Substitutions in a nanobody against CcmA

The target is the cell shape determination protein CcmA from Sphingomonas, possibly a single domain of it: MENIAGIINESVVVDHDTDLGGIVNGNVTVNPGCLLRLGGIVGGDVILQPGARLHMTGILNGRVVHV

The starting nanobody, numbered sequentially rather than by an antibody scheme: QVQLQESGGGLVAAGGSLRLSCAASGNTDRILAVGWYRQAPGKERELVASITSDGETAYADSVKGRFTISRDNAKNTVYLAMASLKPEDTAVYYCAAWVLIDYVDEDGLRRNDLYWGQGTQVTVSS

Backbone model:
Amino acid sequence: MENIAGIINESVVVDHDTDLGGIVNGNVTVNPGCLLRLGGIVGGDVILQPGARLHMTGILNGRVVHV
Amino acid sequence: QVQLQESGGGLVAAGGSLRLSCAASGNTDRILAVGWYRQAPGKERELVASITSDGETAYADSVKGRFTISRDNAKNTVYLAMASLKPEDTAVYYCAAWVLIDYVDEDGLRRNDLYWGQGTQVTVSS
Repeated sequence: MENIAGIINESVVVDHDTDLGGIVNGNVTVNPGCLLRLGGIVGGDVILQPGARLHMTGILNGRVVHV
Repeated sequence: QVQLQESGGGLVAAGGSLRLSCAASGNTDRILAVGWYRQAPGKERELVASITSDGETAYADSVKGRFTISRDNAKNTVYLAMASLKPEDTAVYYCAAWVLIDYVDEDGLRRNDLYWGQGTQVTVSS
């Protein structure tokens, strides 16, 4: 499980199970089969690739996009 | 509804300090987090600091160690203390608040709105 705790002012790709306690001011793409635990803030969209999962307790400004 | 008013901007010499204030009014009980964004001419707006309603803070690497975000709940005011200012910190600084709304979307997510202040200019002279 990776951990993101700061502010990233660009879009990111999650390629391992990840705990996002910080902020992504951009989109978050979750690679196939990965879990995103979003306790922080995403300023753009969360893009879920096949088999990706989102556990959301934080703030999402954009939409969840299923691809 | 939430209104945000920034203050404290101005002209300061490099190496100097400023403290910005963001006073919130309206439905402030529903504020989930407050952040400070900045936008320099010709650049995209970037988030530099944030504080959640339960007091957790986060910073962009470009300001970490120099900027401090804090909150005074009695005054519904969030502060950004800026120290060791550099010319590249020159920007319009915007306070923004993530505010919970009574709506759950089709994916089961509680939704929020983002409210903006009018901005305050910070100019750091070399």

Every structure and outcome here is a computer prediction, and nothing has been measured in a laboratory.

Problem: The starting design is the first baseline. What happens with A to F at position 33, in CDR1, together with E to Y at position 106, in CDR3?

Solution: Predicted affinity decreases sharply. Originally, A33 lightly touches the target's I41 and I59, and E106 forms a salt bridge with its R63. Tyrosine lacks the charge for that bridge, and phenylalanine may crowd the isoleucines, but the variant has no reliable pose and the two effects cannot be separated.

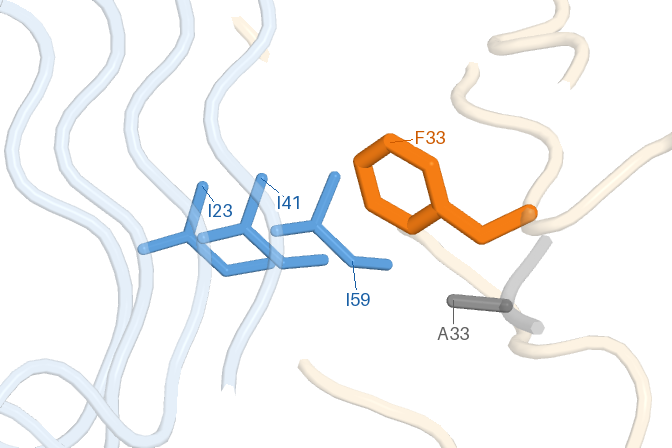
A to F at position 33 near the target's I23, I41 and I59, with the old side chain gray, the new one orange and target residues blue. Here and below, any dashes link polar atoms that lie close in one sampled model; the text follows the consensus of the predictions, so the two can differ.

Problem: What does A to E at position 33 do alone?

Solution: It is predicted to weaken binding greatly, and again no dependable pose emerges. Alanine's methyl group sits beside the target's hydrophobic I41 and I59, where there is probably little room for a longer side chain, let alone a charged one.

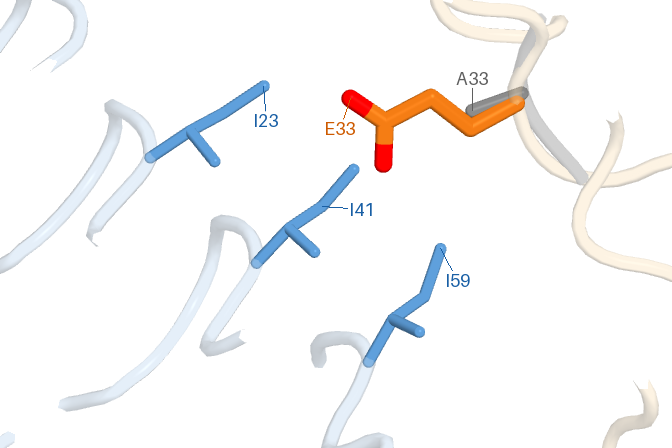
A to E at position 33, laid onto the earlier pose, with the target's I23, I41 and I59.

Problem: How does CDR3 respond to R to K at position 110 combined with N to S at position 112?

Solution: The modelled interface improves, and this becomes the baseline. R110 has no steady contact, whereas K110 pairs its backbone with that of the target's G58 and L60. N112 hydrogen-bonds to the target's L60 backbone; S112 reaches it through its own backbone, which also bonds to N61. The binder's L109 adds packing against G58, I59 and L60, while E106 loses its salt bridge and R111 its bonds to L60 and N61. Closer backbone pairing may outweigh those losses, though neither substitution can be credited alone.

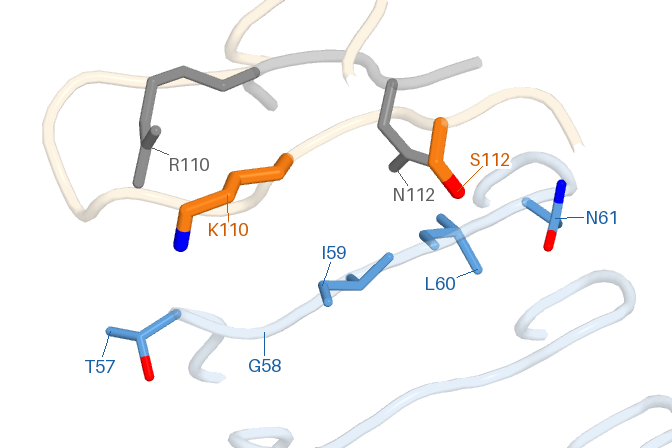
R to K at position 110 and N to S at position 112, with the target's T57 through N61.

Problem: The next round tries L to Q at position 109, also in CDR3. What follows?

Solution: The variant is predicted to bind more weakly. Leucine rests against the target's M56, G58, I59 and L60, but glutamine keeps only M56. The binder's K110 and S112 also lose their backbone pairing with the target, suggesting that leucine's compact, nonpolar shape helps seat the loop.

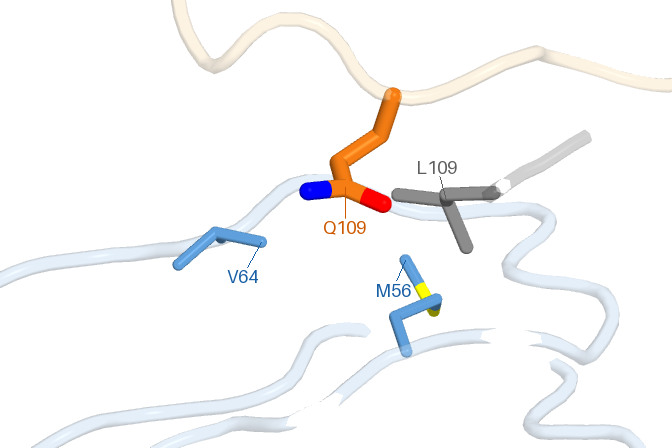
L to Q at position 109, with the old binder laid onto the new pose, near the target's M56 and V64.

Problem: What is the effect of R to N at position 111, in CDR3?

Solution: Predicted affinity increases greatly, and the substitution is carried forward. Arginine only grazes the target's L60 and G62. Asparagine's side chain hydrogen-bonds to the backbone of G58 and L60, and its own backbone pairs with L60. A short amide, able to donate and accept hydrogen bonds, seems well suited to this exposed backbone. The neighbors adjust too: K110 bonds to the target's N61 backbone and packs against G62, while L109 leaves G58, I59 and L60 for V64, keeping M56.

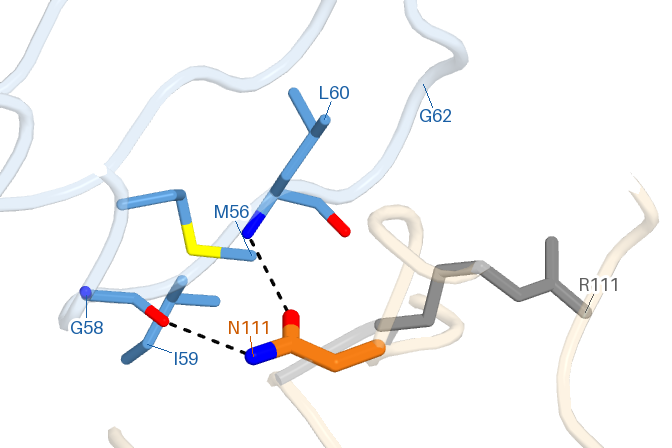
R to N at position 111, with the target's M56, G58, I59, L60 and G62.

Problem: On this baseline, how does L to F at position 109 fare?

Solution: The modelled interface deteriorates. Leucine packs against the target's M56 and V64, while phenylalanine just brushes G62, R63 and V64. A backbone hydrogen bond to the target's N61 also passes from the binder's L114 to S112. The flat ring is hydrophobic, but apparently fits less well.

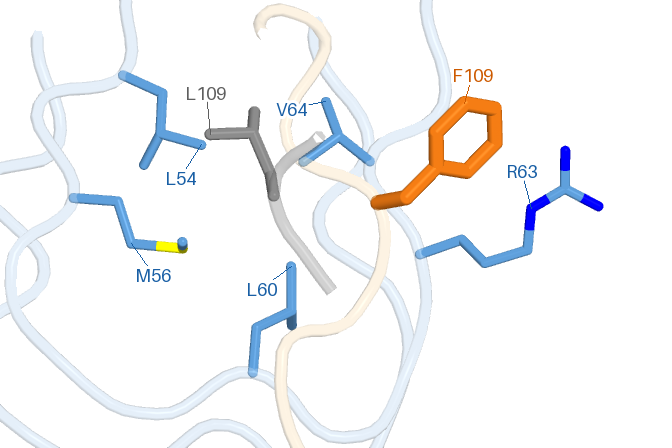
L to F at position 109, with the target's L54, M56, L60, R63 and V64.

Problem: What comes of D to I at position 107 plus L to I at position 109, both in CDR3?

Solution: The pair is predicted to weaken binding severely. D107 skims the target's V64, and I107 instead skims L54 and M56. I109 packs against L54, M56 and L60 but gives up V64. The binder's K110 shifts from N61 and G62 toward the backbone of T57, G58 and L60, and N111 loses its bond to G58. The loop seems to settle less favorably, and either substitution could be responsible.

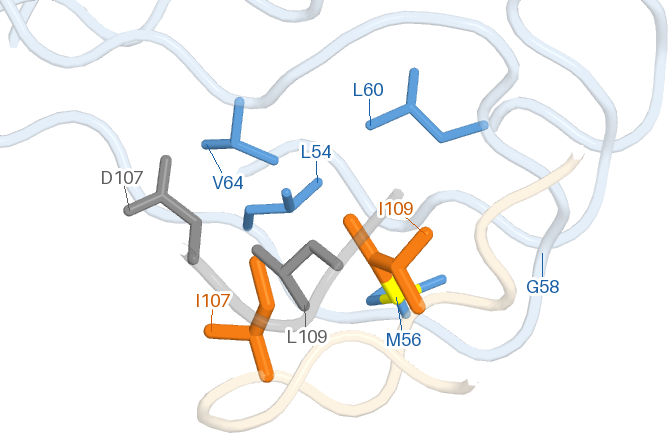
D to I at position 107 and L to I at position 109, with the target's L54, M56, G58, L60 and V64.

Problem: Does L to M at position 109 change the prediction?

Solution: Yes, predicted affinity decreases steeply. Methionine keeps the target's M56 but trades V64 for L60. The binder's K110 again pairs with the G58 and L60 backbone and loses its bond to N61, while W98, in CDR3, comes away from I59 and N61. A flexible, unbranched side chain may not position the loop as leucine does.

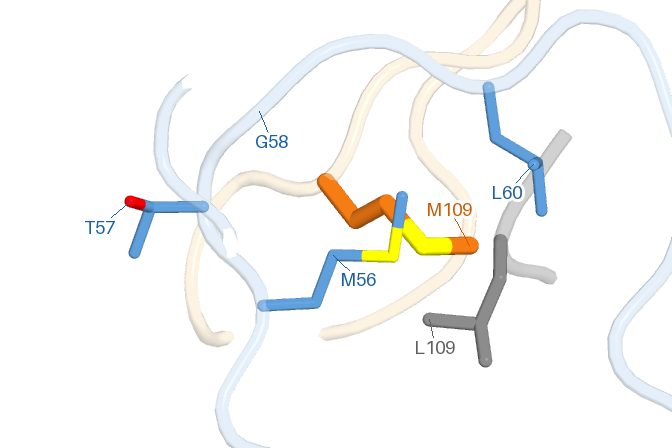
L to M at position 109, with the old binder laid onto the new pose, near the target's M56, T57, G58 and L60.

Problem: Further along CDR3, what does L to R at position 114 do?

Solution: The design is predicted to bind much more weakly. The backbone of L114 hydrogen-bonds to the target's N61, whereas arginine makes only glancing contact with N25, G43 and N61. The binder's S112 also loses its backbone pairing with L60, so the long, charged side chain may disturb the loop beyond its own position.

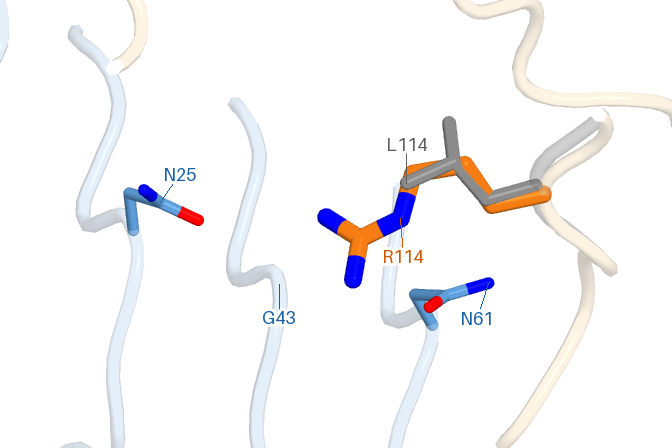
L to R at position 114, with the target's N25, G43 and N61.

Problem: Back in CDR1, what is the result of A to I at position 33?

Solution: The modelled interface deteriorates badly, leaving no trustworthy pose. Isoleucine matches the hydrophobic character of the target's I41 and I59, which alanine lightly touches, so bulk is the likelier obstacle.

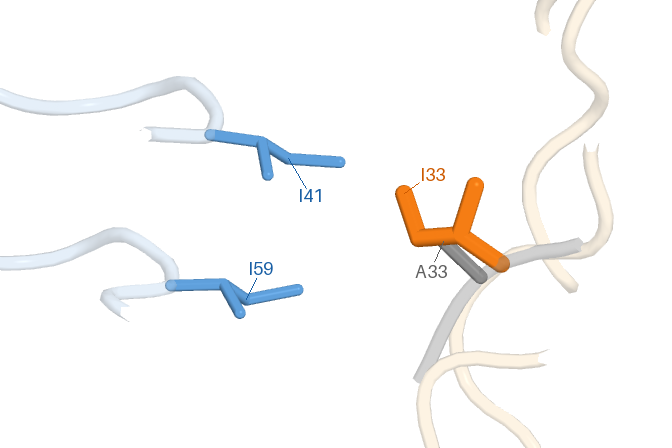
A to I at position 33, with the target's I41 and I59.

Problem: And what about A to V at position 33?

Solution: Predicted affinity again decreases by a wide margin. Valine packs against the target's I41 more fully than alanine, but the binder's W98 loses its packing against I59. Even this modest enlargement appears to cost a neighboring contact, consistent with a tight space at position 33.

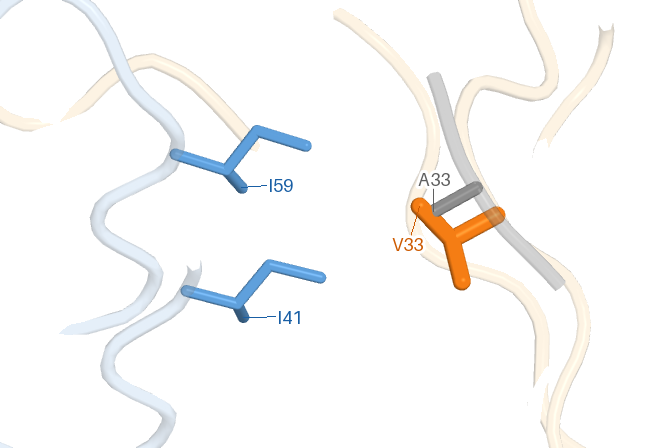
A to V at position 33, with the target's I41 and I59.

Problem: How does the design respond to S to K at position 112?

Solution: This substitution is predicted to weaken binding drastically. Serine holds the target's L60 backbone with both its hydroxyl and its own backbone. The lysine variant has no reliable pose to inspect, but a long, charged side chain plausibly cannot fit so close to the target.

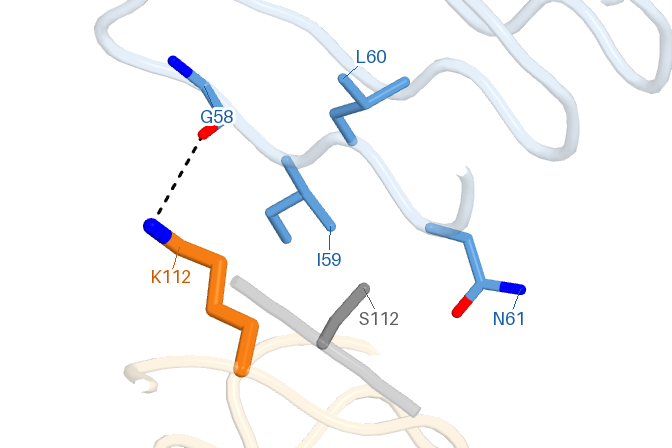
S to K at position 112, with the target's G58 through N61.

Problem: This round makes G to N at position 108, in CDR3. What is the outcome?

Solution: The variant is predicted to bind more tightly and becomes the baseline. Glycine has no lasting contact, while asparagine packs against the target's R63 and pairs its backbone with V64. The binder's L109 lets go of M56 but keeps V64. Replacing flexible glycine may steady the loop and extend its pairing to the target's strand at V64.

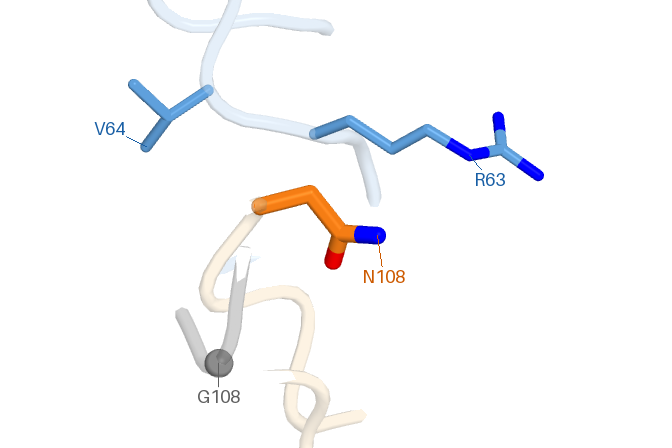
G to N at position 108, with the old binder laid onto the new pose, near the target's R63 and V64.

Problem: What follows from Y to R at position 59, in CDR2, together with N to L at position 111?

Solution: There is a large decrease in predicted affinity. The binder's Y59 grazes the target's G6 and I7, and R59 grazes only I7. L111 packs against L60 but lacks asparagine's hydrogen bonds to G58 and L60. The binder's N108 loses R63 and V64 and W98 loses N61, despite new contacts from L109 and K110. The missing amide is a plausible cause, though this round does not isolate it.

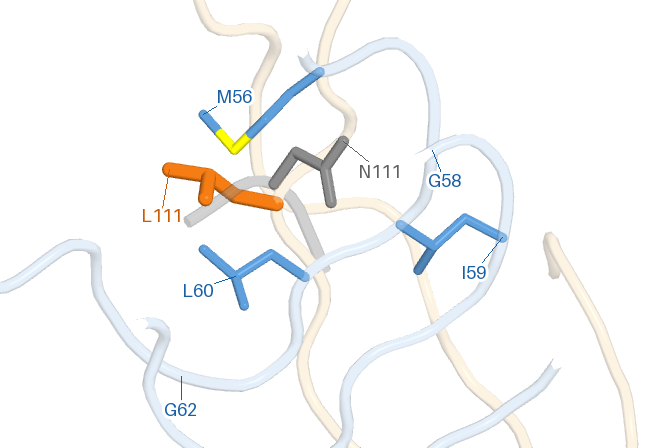
N to L at position 111, with the target's M56, G58, I59, L60 and G62.

Problem: What about S to L at position 50, in CDR2, with S to D at position 112?

Solution: The modelled interface deteriorates heavily, and no convincing pose remains. In the baseline, S50 lightly touches the target's I7 and I23, and S112 hydrogen-bonds to L60 and N61. Leucine might crowd the isoleucines, or aspartate, which cannot donate a hydrogen bond as the hydroxyl does, might clash with the L60 backbone. The pairing leaves this unresolved.

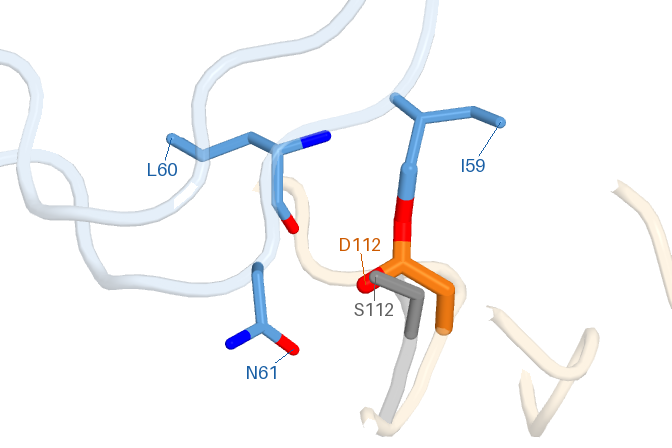
S to D at position 112, with the target's I59, L60 and N61.

Problem: With N108 now in place, how does L to F at position 109 fare?

Solution: It is predicted to weaken binding here too. Leucine packs against the target's V64, and phenylalanine reaches both V64 and M56. The contacts alone do not explain the decline.

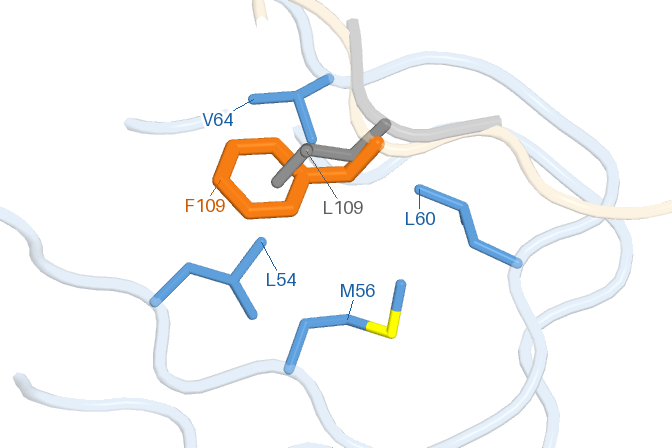
L to F at position 109, with the target's L54, M56, L60 and V64.

Problem: What does L to W at position 109 do?

Solution: Predicted affinity decreases. Like phenylalanine, tryptophan adds the target's M56 to leucine's contact with V64. Touching more of the target brings no predicted benefit, perhaps because shape matters more here than hydrophobic area.

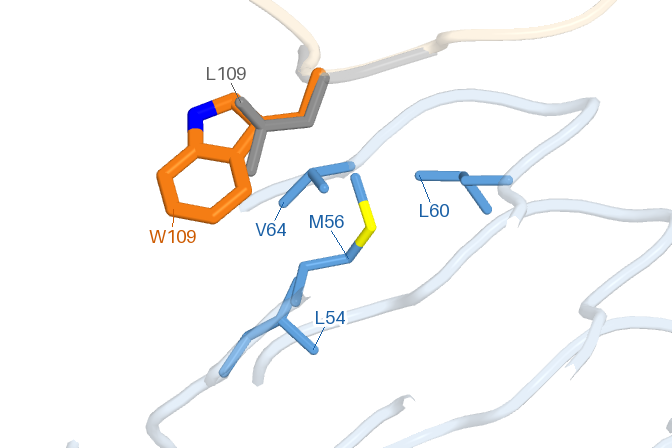
L to W at position 109, with the target's L54, M56, L60 and V64.

Problem: What is the effect of D to Y at position 113, in CDR3?

Solution: The variant is predicted to bind far more weakly. Both side chains only brush the target's N61, but the loop rearranges: N108 loses R63 and V64, and L109 moves from V64 to M56, G58 and I59. Aspartate may therefore support the loop's shape more than it grips the target.

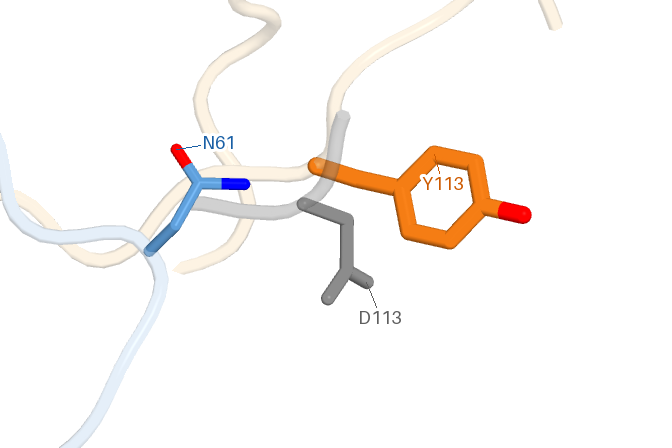
D to Y at position 113, with the target's N61.

The best design carries G to N at position 108, R to K at position 110, R to N at position 111 and N to S at position 112. It has a confidently modelled interface and is predicted to bind much more tightly than the start: QVQLQESGGGLVAAGGSLRLSCAASGNTDRILAVGWYRQAPGKERELVASITSDGETAYADSVKGRFTISRDNAKNTVYLAMASLKPEDTAVYYCAAWVLIDYVDEDNLKNSDLYWGQGTQVTVSS

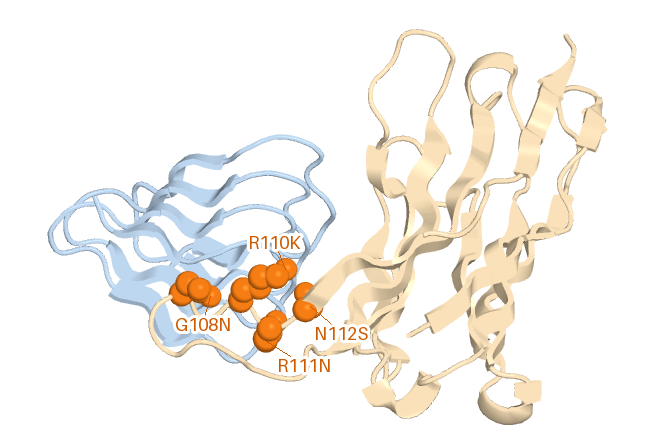
The whole final complex, with the target pale blue, the binder pale orange and side chains that differ from the start as orange spheres.

Against this target, the predictions favor a CDR3 that follows the exposed backbone from G58 to V64. Short, neutral, polar side chains suit the job: the binder's N111 and S112 hydrogen-bond around the target's G58, L60 and N61, while N108 meets R63 and V64. K110 and the backbone of L114 also engage N61. Hydrophobic support comes from the binder's L109 on V64, W98 on I41 and I59, and L32 on I59. The binder's E46, L47 and A58, never varied here, cover the target's I7, N9 and I23.

The predictions also favor keeping alanine at binder position 33 and leucine at 109, where every replacement tried fares worse. They argue against a long, charged side chain at 112 or 114, an aromatic ring in place of D113, and added hydrophobic bulk that comes at the expense of the loop's hydrogen bonds.